# Nanobody substitutions against an RlpA-like double-psi beta-barrel protein

The target is an RlpA-like double-psi beta-barrel domain-containing protein from the Dikarya fungi, and the sequence here may cover just one domain. The site is made mostly of strands and neighbouring loops, and the binder facing it is a 126-residue nanobody (VHH).

Target sequence: MFRSTIISTVLATTYFGTAAAFIGDATLFRPAIGACGAVSVDSDSVVALSPSQYANGTHCLQHILVHANGRTVDAIVVDLCPDCGSGSIALSPSAFFKLAPIDTGTGIIHVTWEFE

Starting nanobody: EVQLVESGGGLVQAGGSLRLFCAASGFTFSYFSMAWLRQAPGKRREWVADITKGGRTNYADSVKDRFTISRDNAKNTVSLQMNSLKPEDTAIYFCARALFSSHNLPLVEEEDYDYWGQGTQVTVSS

Backbone model:
């Protein structure tokens, strides 16, 4: 998929794939048996997507890259986040704290992310 | 500063009802799951119910169909309607803010919550 309306500073390569970037908030969640059917634990780098990006499981077990605070983490899609608005995600503790190691008491970080 | 203030506790006879209220301040209330936990004399604090930021609810088996948790994001309050009360419901009830989203499984551990109120006593006489 993609388009010329996404201009930005994205590095254009000879491959010319357009990366669809999403913008939203990331919250913490405690993984367990997810909507994708896999069992995950807090130390796994995993993510739950909003209904629109979960897309009825079509992205299950795919990887995403999540960016915040000058940091990047890889996470595997394992679950649906029913309360997430489009672009917002829930991250396991392992993934979340790689992006936000400083405790501010908020439990929410602003992120951008894309499918790999 | 995050503050949670409970109210509405009291003495009630078995079969009666109470409604607890929790007033929240010092944070963006609509972003967080909220919960009620309780501590009976001589027991550990146990999870009772939680409500996600989107309004979905989870209940402990012991209170299911008798208790209803609700929230009002405009007033920054969470409530617990307690019906058909039993002596075993006697406890101090605490409002708590969840550190984690509760969309998969209920957040039943104390470590899942980062802020707590002082609690309100509920006493159910037989």

Numbering is sequential along each chain and follows no antibody scheme. All structures and binding effects described here are computed, not measured.

At the start, the binder's CDR1 lies against target Thr106 and Ile108, and CDR2 gathers around target Asp83. CDR3 runs along target Thr27 to Arg30 and reaches Cys81 and Pro82. Each variant is made from, and compared with, the best design so far, called the parent.

## CDR2 and CDR1

The G54R variant is built from the starting design, and it is predicted to be the weaker binder. Binder Gly54, in CDR2, only grazes target Asp83. An arginine might seem a good partner for that acid, but the variant cannot be placed reliably on the target, so no contacts explain the result. Gly54 stays.

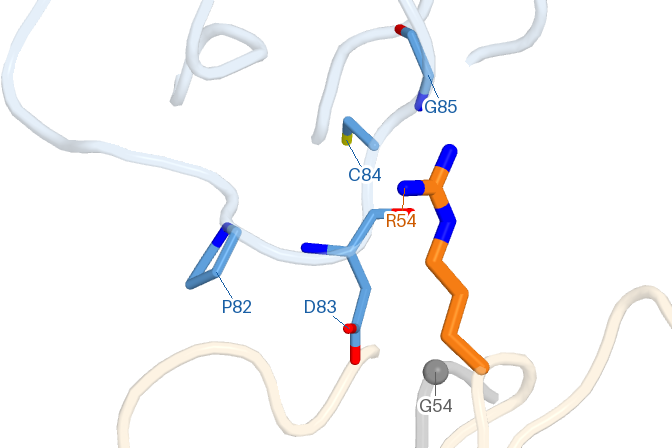
G54R beside target Pro82, Asp83, Cys84 and Gly85, with the old residue in gray, the new side chain in orange and the target's residues in blue. Each close-up shows one of several predicted models, with close polar atoms joined by dashes; only those that persist from model to model count as bonds in the text.

Introduce R56W and the prediction is little or no shift in binding. Binder Arg56, also in CDR2, rests against target Pro82 and forms a salt bridge with Asp83, whereas tryptophan only skims Asp83. Binder Ser101 also loses its side-chain hydrogen bonds to target Thr27 and the Leu28 backbone. These contacts appear to contribute little overall, and the parent is kept.

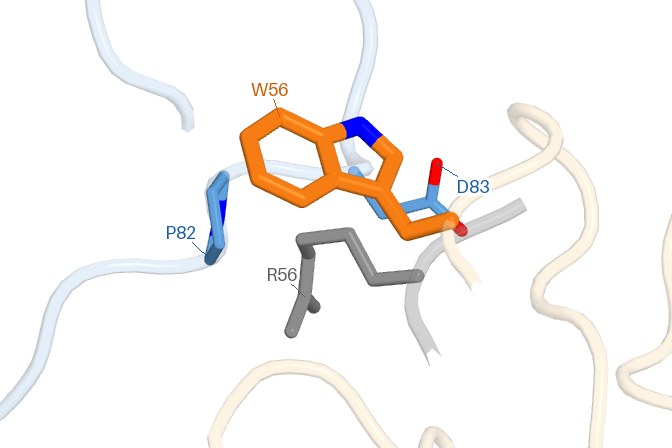
R56W with target Pro82 and Asp83.

Y31K is modelled as a large improvement on the parent. In CDR1, binder Tyr31 lies against target Ile108, while the lysine forms a salt bridge with target Asp25. A long, flexible, positive side chain probably suits this spot because it can reach the carboxylate. Elsewhere, binder His103 gains a hydrogen bond to target Asp79, and the side chain of binder Ser101 loses its bond to the target Leu28 backbone. Y31K is carried forward.

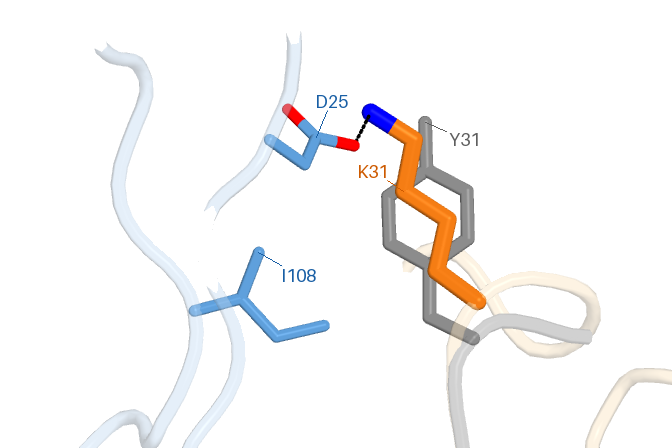
Y31K with target Asp25 and Ile108.

The predicted grip of the G54F variant on the target loosens. Where glycine scarcely meets target Asp83, phenylalanine presses against both Asp83 and Cys84, and binder Thr52 also settles against Asp83. The added contact does not explain the decline. Since arginine fares poorly too, position 54 may need glycine's small size or its backbone freedom, and the parent keeps it.

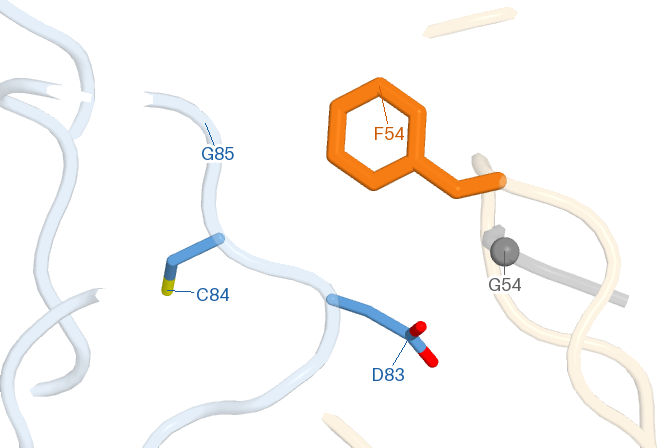
G54F with target Asp83, Cys84 and Gly85.

## CDR3 and CDR1

The L105I variant, built from the Y31K parent, is predicted to be about equal to it as a binder. Leucine and isoleucine at this CDR3 position both sit against target Ala32, so moving the branch of the side chain changes little. Binder Ser101 regains its side-chain hydrogen bond to the target Leu28 backbone without evident benefit. Leu105 stays.

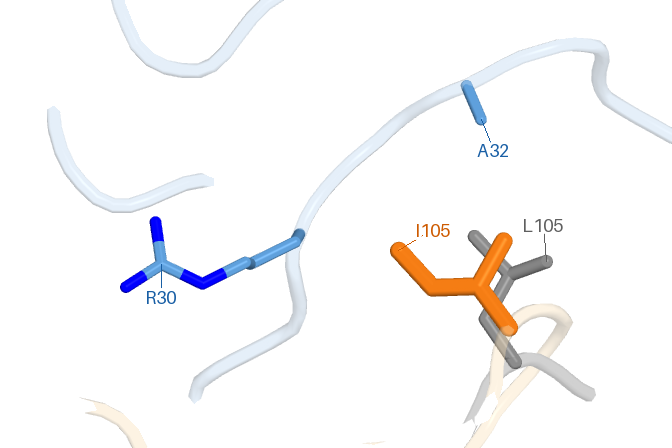
L105I with target Arg30 and Ala32.

Introduce K31T and the result is a steep decline in computed binding. The salt bridge from binder Lys31 to target Asp25 is removed, and no dependable arrangement of the complex emerges. Threonine is short and uncharged, so it presumably cannot replace lysine's reach toward the acid. The parent keeps Lys31.

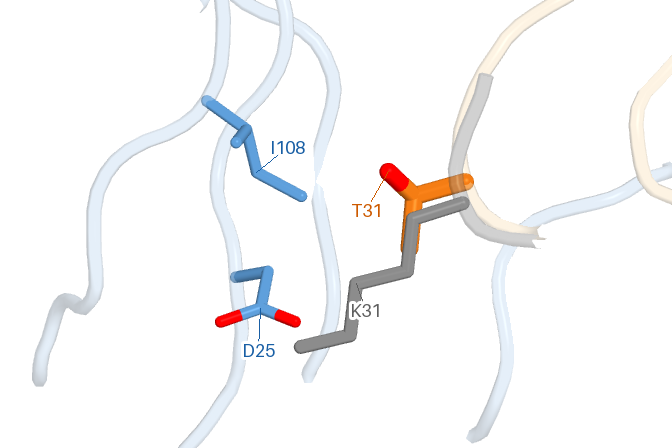
K31T with target Asp25 and Ile108.

L105D brings essentially no predicted change from the parent. Binder Leu105 leans on target Ala32, which the aspartate hardly reaches. That a charge can replace a hydrophobic side chain at so little cost suggests this contact is peripheral. The substitution is not carried forward.

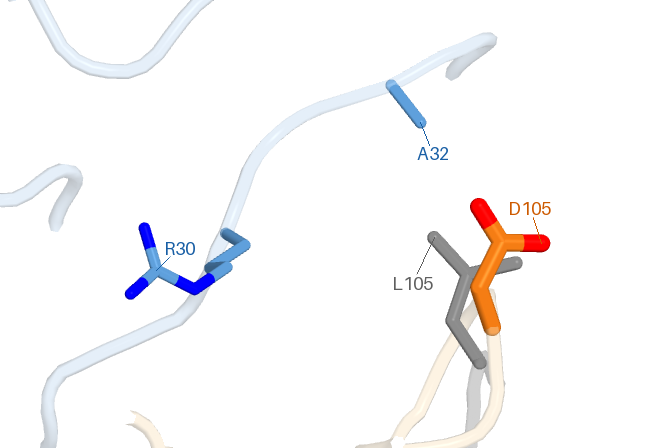
L105D with target Arg30 and Ala32.

With H103R, the modelled grip on the target loosens. Binder His103, in CDR3, lies against target Phe29 and Cys81 and hydrogen-bonds to Asp79 and the Leu80 backbone. Arginine contacts Asp79 and forms a salt bridge with it, but gives up the other partners. Binder Ser101 recovers its side-chain bond to the target Leu28 backbone. The likely lesson is that charge pairing does not make up for a ring fitted against Phe29 and Cys81. The parent is unchanged.

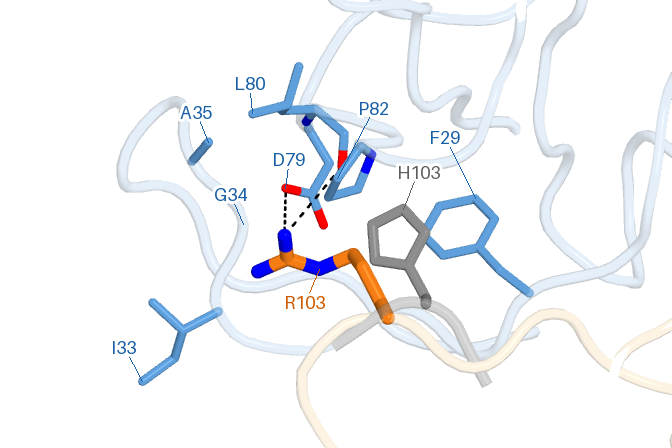
H103R with target residues including Phe29, Asp79, Leu80 and Pro82.

Made from the same parent, the K31F variant is predicted to be a much weaker binder. Phenylalanine cannot form the salt bridge to target Asp25, and the nanobody's placement becomes uncertain. Tyrosine, threonine and phenylalanine all fall far behind lysine at binder position 31, which points to positive charge as more useful here than bulk. Lys31 is retained.

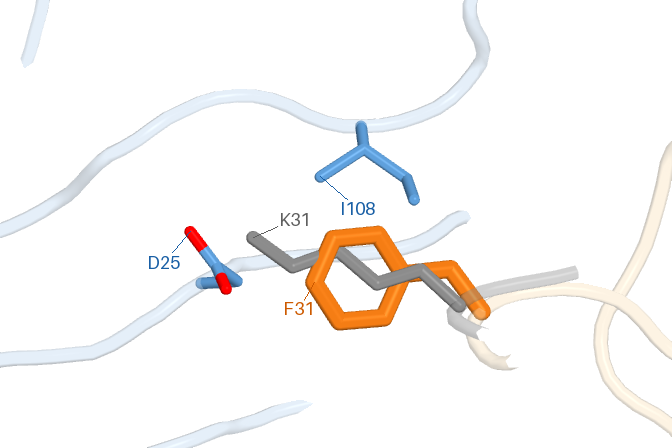
K31F with target Asp25 and Ile108.

Introduce S101W and predicted binding declines. Binder Ser101, in CDR3, pairs backbone to backbone with target Leu28. Tryptophan keeps that hydrogen bond, adds a similar one with target Arg30, and lays its ring against Cys81 and Pro82. Binder His103 also gains packing against target Asp79. These gains do not account for the outcome, though the large ring may be hard to accommodate. Ser101 stays.

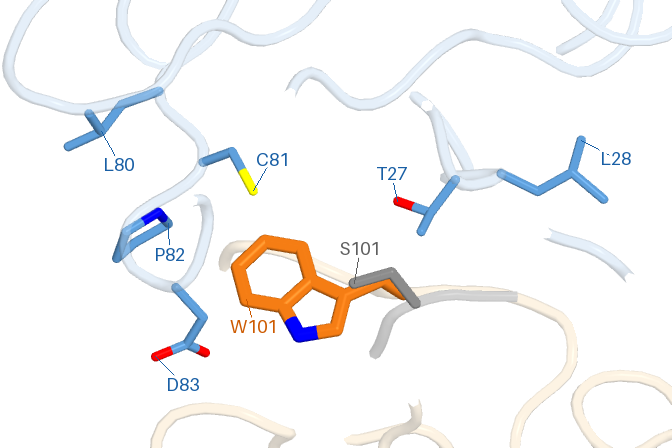
S101W with target residues including Thr27, Leu28, Cys81 and Pro82.

H103Y is computed to be an improvement on the parent. Like histidine, the tyrosine touches target Phe29 and Cys81 and hydrogen-bonds to Asp79. It loses the bond to the Leu80 backbone but extends its packing to Ala48, Asp79 and Pro82. Next door, binder Asn104 gains a hydrogen bond to the target Arg30 backbone. A larger ring with a polar tip seems to serve both the nonpolar surface and the acid, where arginine serves only the acid. The parent becomes Y31K/H103Y.

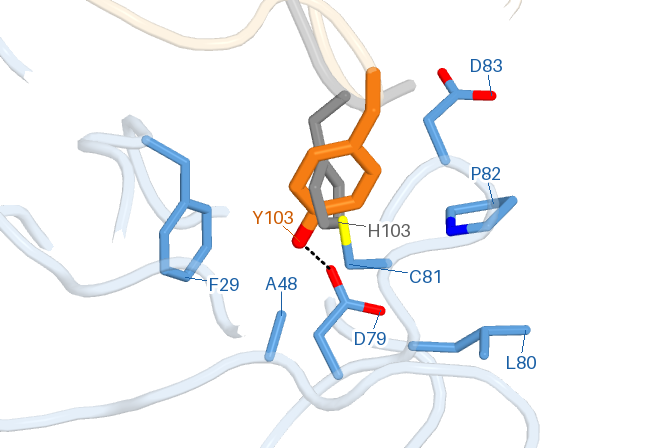
H103Y with target residues including Phe29, Ala48, Asp79, Cys81 and Pro82.

## CDR2 and CDR3 around target Asp79 and Asp83

The predicted grip of the T52S variant on the target tightens. Threonine and serine at this CDR2 position both hydrogen-bond to target Asp83, so the contacts do not explain the difference. Removing threonine's methyl group may let the hydroxyl approach the acid more comfortably. The parent becomes Y31K/T52S/H103Y.

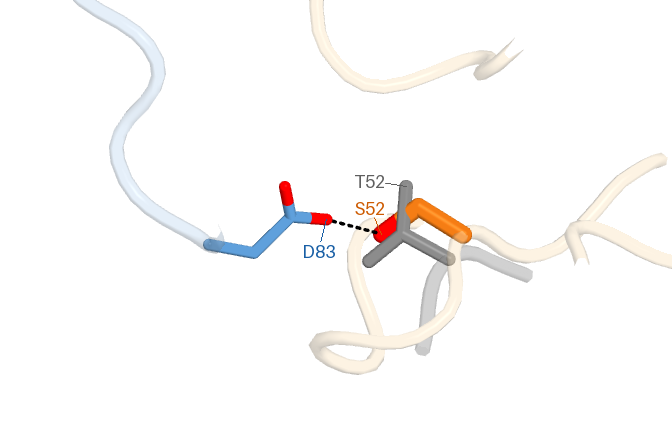
T52S with target Asp83.

The S52I variant is built from this new parent and is expected to be by far the weaker binder. Isoleucine still touches target Asp83 but cannot supply serine's hydrogen bond, and binder Leu105 loses contact with target Arg30. Nonpolar bulk against a carboxylate is probably costly. The order of serine, then threonine, then isoleucine fits a preference for a small hydroxyl side chain, and Ser52 stays.

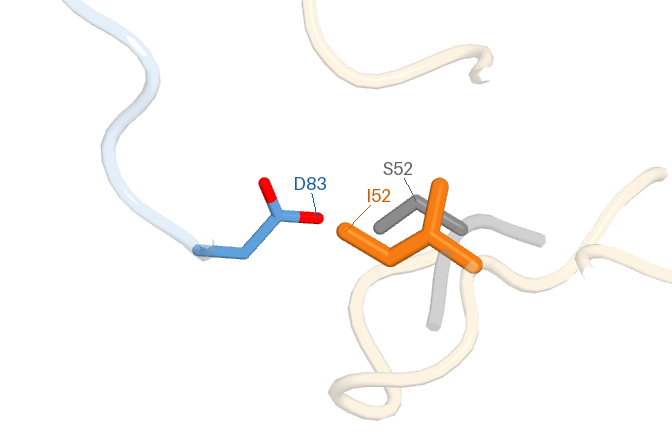
S52I with target Asp83.

Introduce N104Q and modelled binding falls sharply. Binder Asn104, in CDR3, hydrogen-bonds to the target Arg30 backbone, while glutamine, longer by a methylene, bonds to target Asp79 instead. Binder Tyr103 loses its packing against target Ala48 and Asp79, and binder Leu105 parts from target Arg30.

There are gains as well: binder Arg56 regains its contact with target Pro82 and its salt bridge with Asp83, both absent in this parent, and binder Ser101 bonds to target Thr27. They do not compensate, plausibly because the longer amide gives up a backbone anchor and unsettles the neighbouring tyrosine. Asn104 is kept.

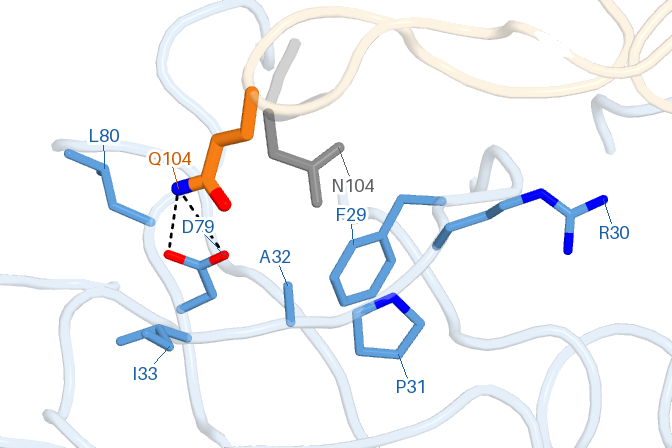
N104Q with target residues including Phe29, Arg30 and Asp79.

K53R makes no appreciable difference to predicted binding. In CDR2, binder Lys53 rests against target Asp83, and arginine does the same, with neither forming a salt bridge. The two long, positive side chains appear interchangeable here, and the parent keeps lysine.

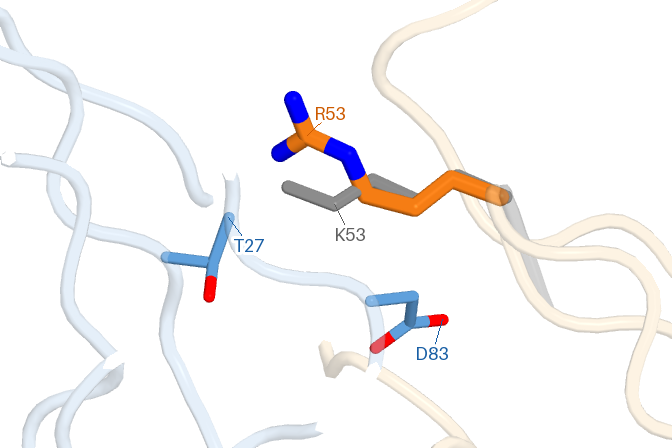
K53R with target Thr27 and Asp83.

With S101Y, the computed grip on the target loosens greatly. Tyrosine preserves serine's backbone pairing with target Leu28, adds packing against Phe29, Cys81 and Asp83, and hydrogen-bonds to both the side chain and backbone of Asp83. However, binder Tyr103 loses touch with target Ala48, and binder Asn104 loses its bond to the target Arg30 backbone. Taken with S101W, this suggests that a large ring at position 101 compromises the fit of CDR3 despite making contacts of its own. Ser101 stays.

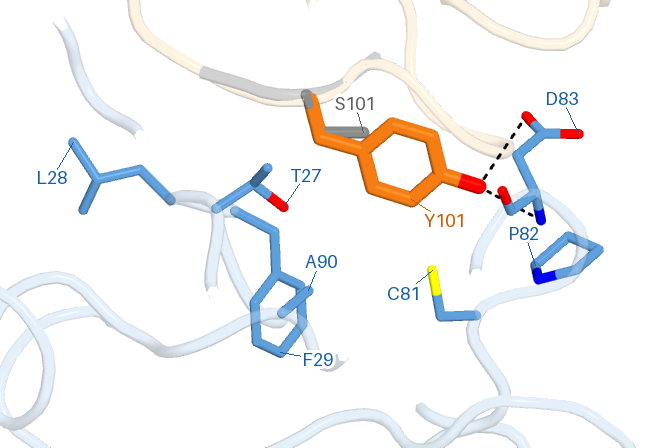
S101Y with target residues including Leu28, Phe29, Cys81 and Asp83.

## The whole interface

The best design in the series is Y31K/T52S/H103Y. It is predicted to bind far better than the start, and its interface is modelled with confidence.

Final nanobody: EVQLVESGGGLVQAGGSLRLFCAASGFTFSKFSMAWLRQAPGKRREWVADISKGGRTNYADSVKDRFTISRDNAKNTVSLQMNSLKPEDTAIYFCARALFSSYNLPLVEEEDYDYWGQGTQVTVSS

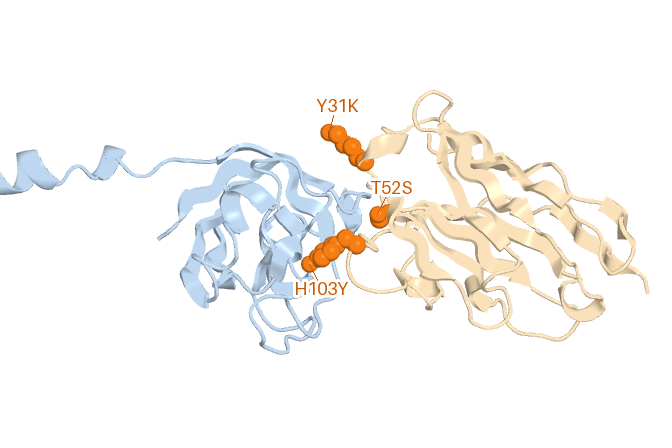
The whole final complex, with the target in pale blue, the binder in pale orange and the side chains that differ from the start as orange spheres.

The predictions favor a binder that meets the target's aspartates with a different kind of side chain for each. Target Asp25 takes a long, positive partner in binder Lys31, and target Asp83 takes a small hydroxyl in binder Ser52. Target Asp79, set among Phe29, Ala48, Cys81 and Pro82, takes a hydrogen-bonding aromatic ring in binder Tyr103.

Along target Leu28 to Arg30, the predictions favor a compact Ser101 and the short amide of Asn104 in the binder, both bonded to the target's backbone. Binder Leu99 and Phe100 cover the same stretch, binder Asp112 pairs with target Arg30, and binder Phe32 meets target Ile108, although no variant tests these positions. Binder positions 53, 56 and 105 tolerate the substitutions tried.

The changes to avoid in the binder, on these predictions, are removing the charge at 31, putting nonpolar bulk at 52, placing large side chains at 54 or 101, trading the ring at 103 for arginine, and lengthening the amide at 104. Extra contacts alone are a poor guide, as G54F, S101W and S101Y all add them and are all predicted to bind more weakly.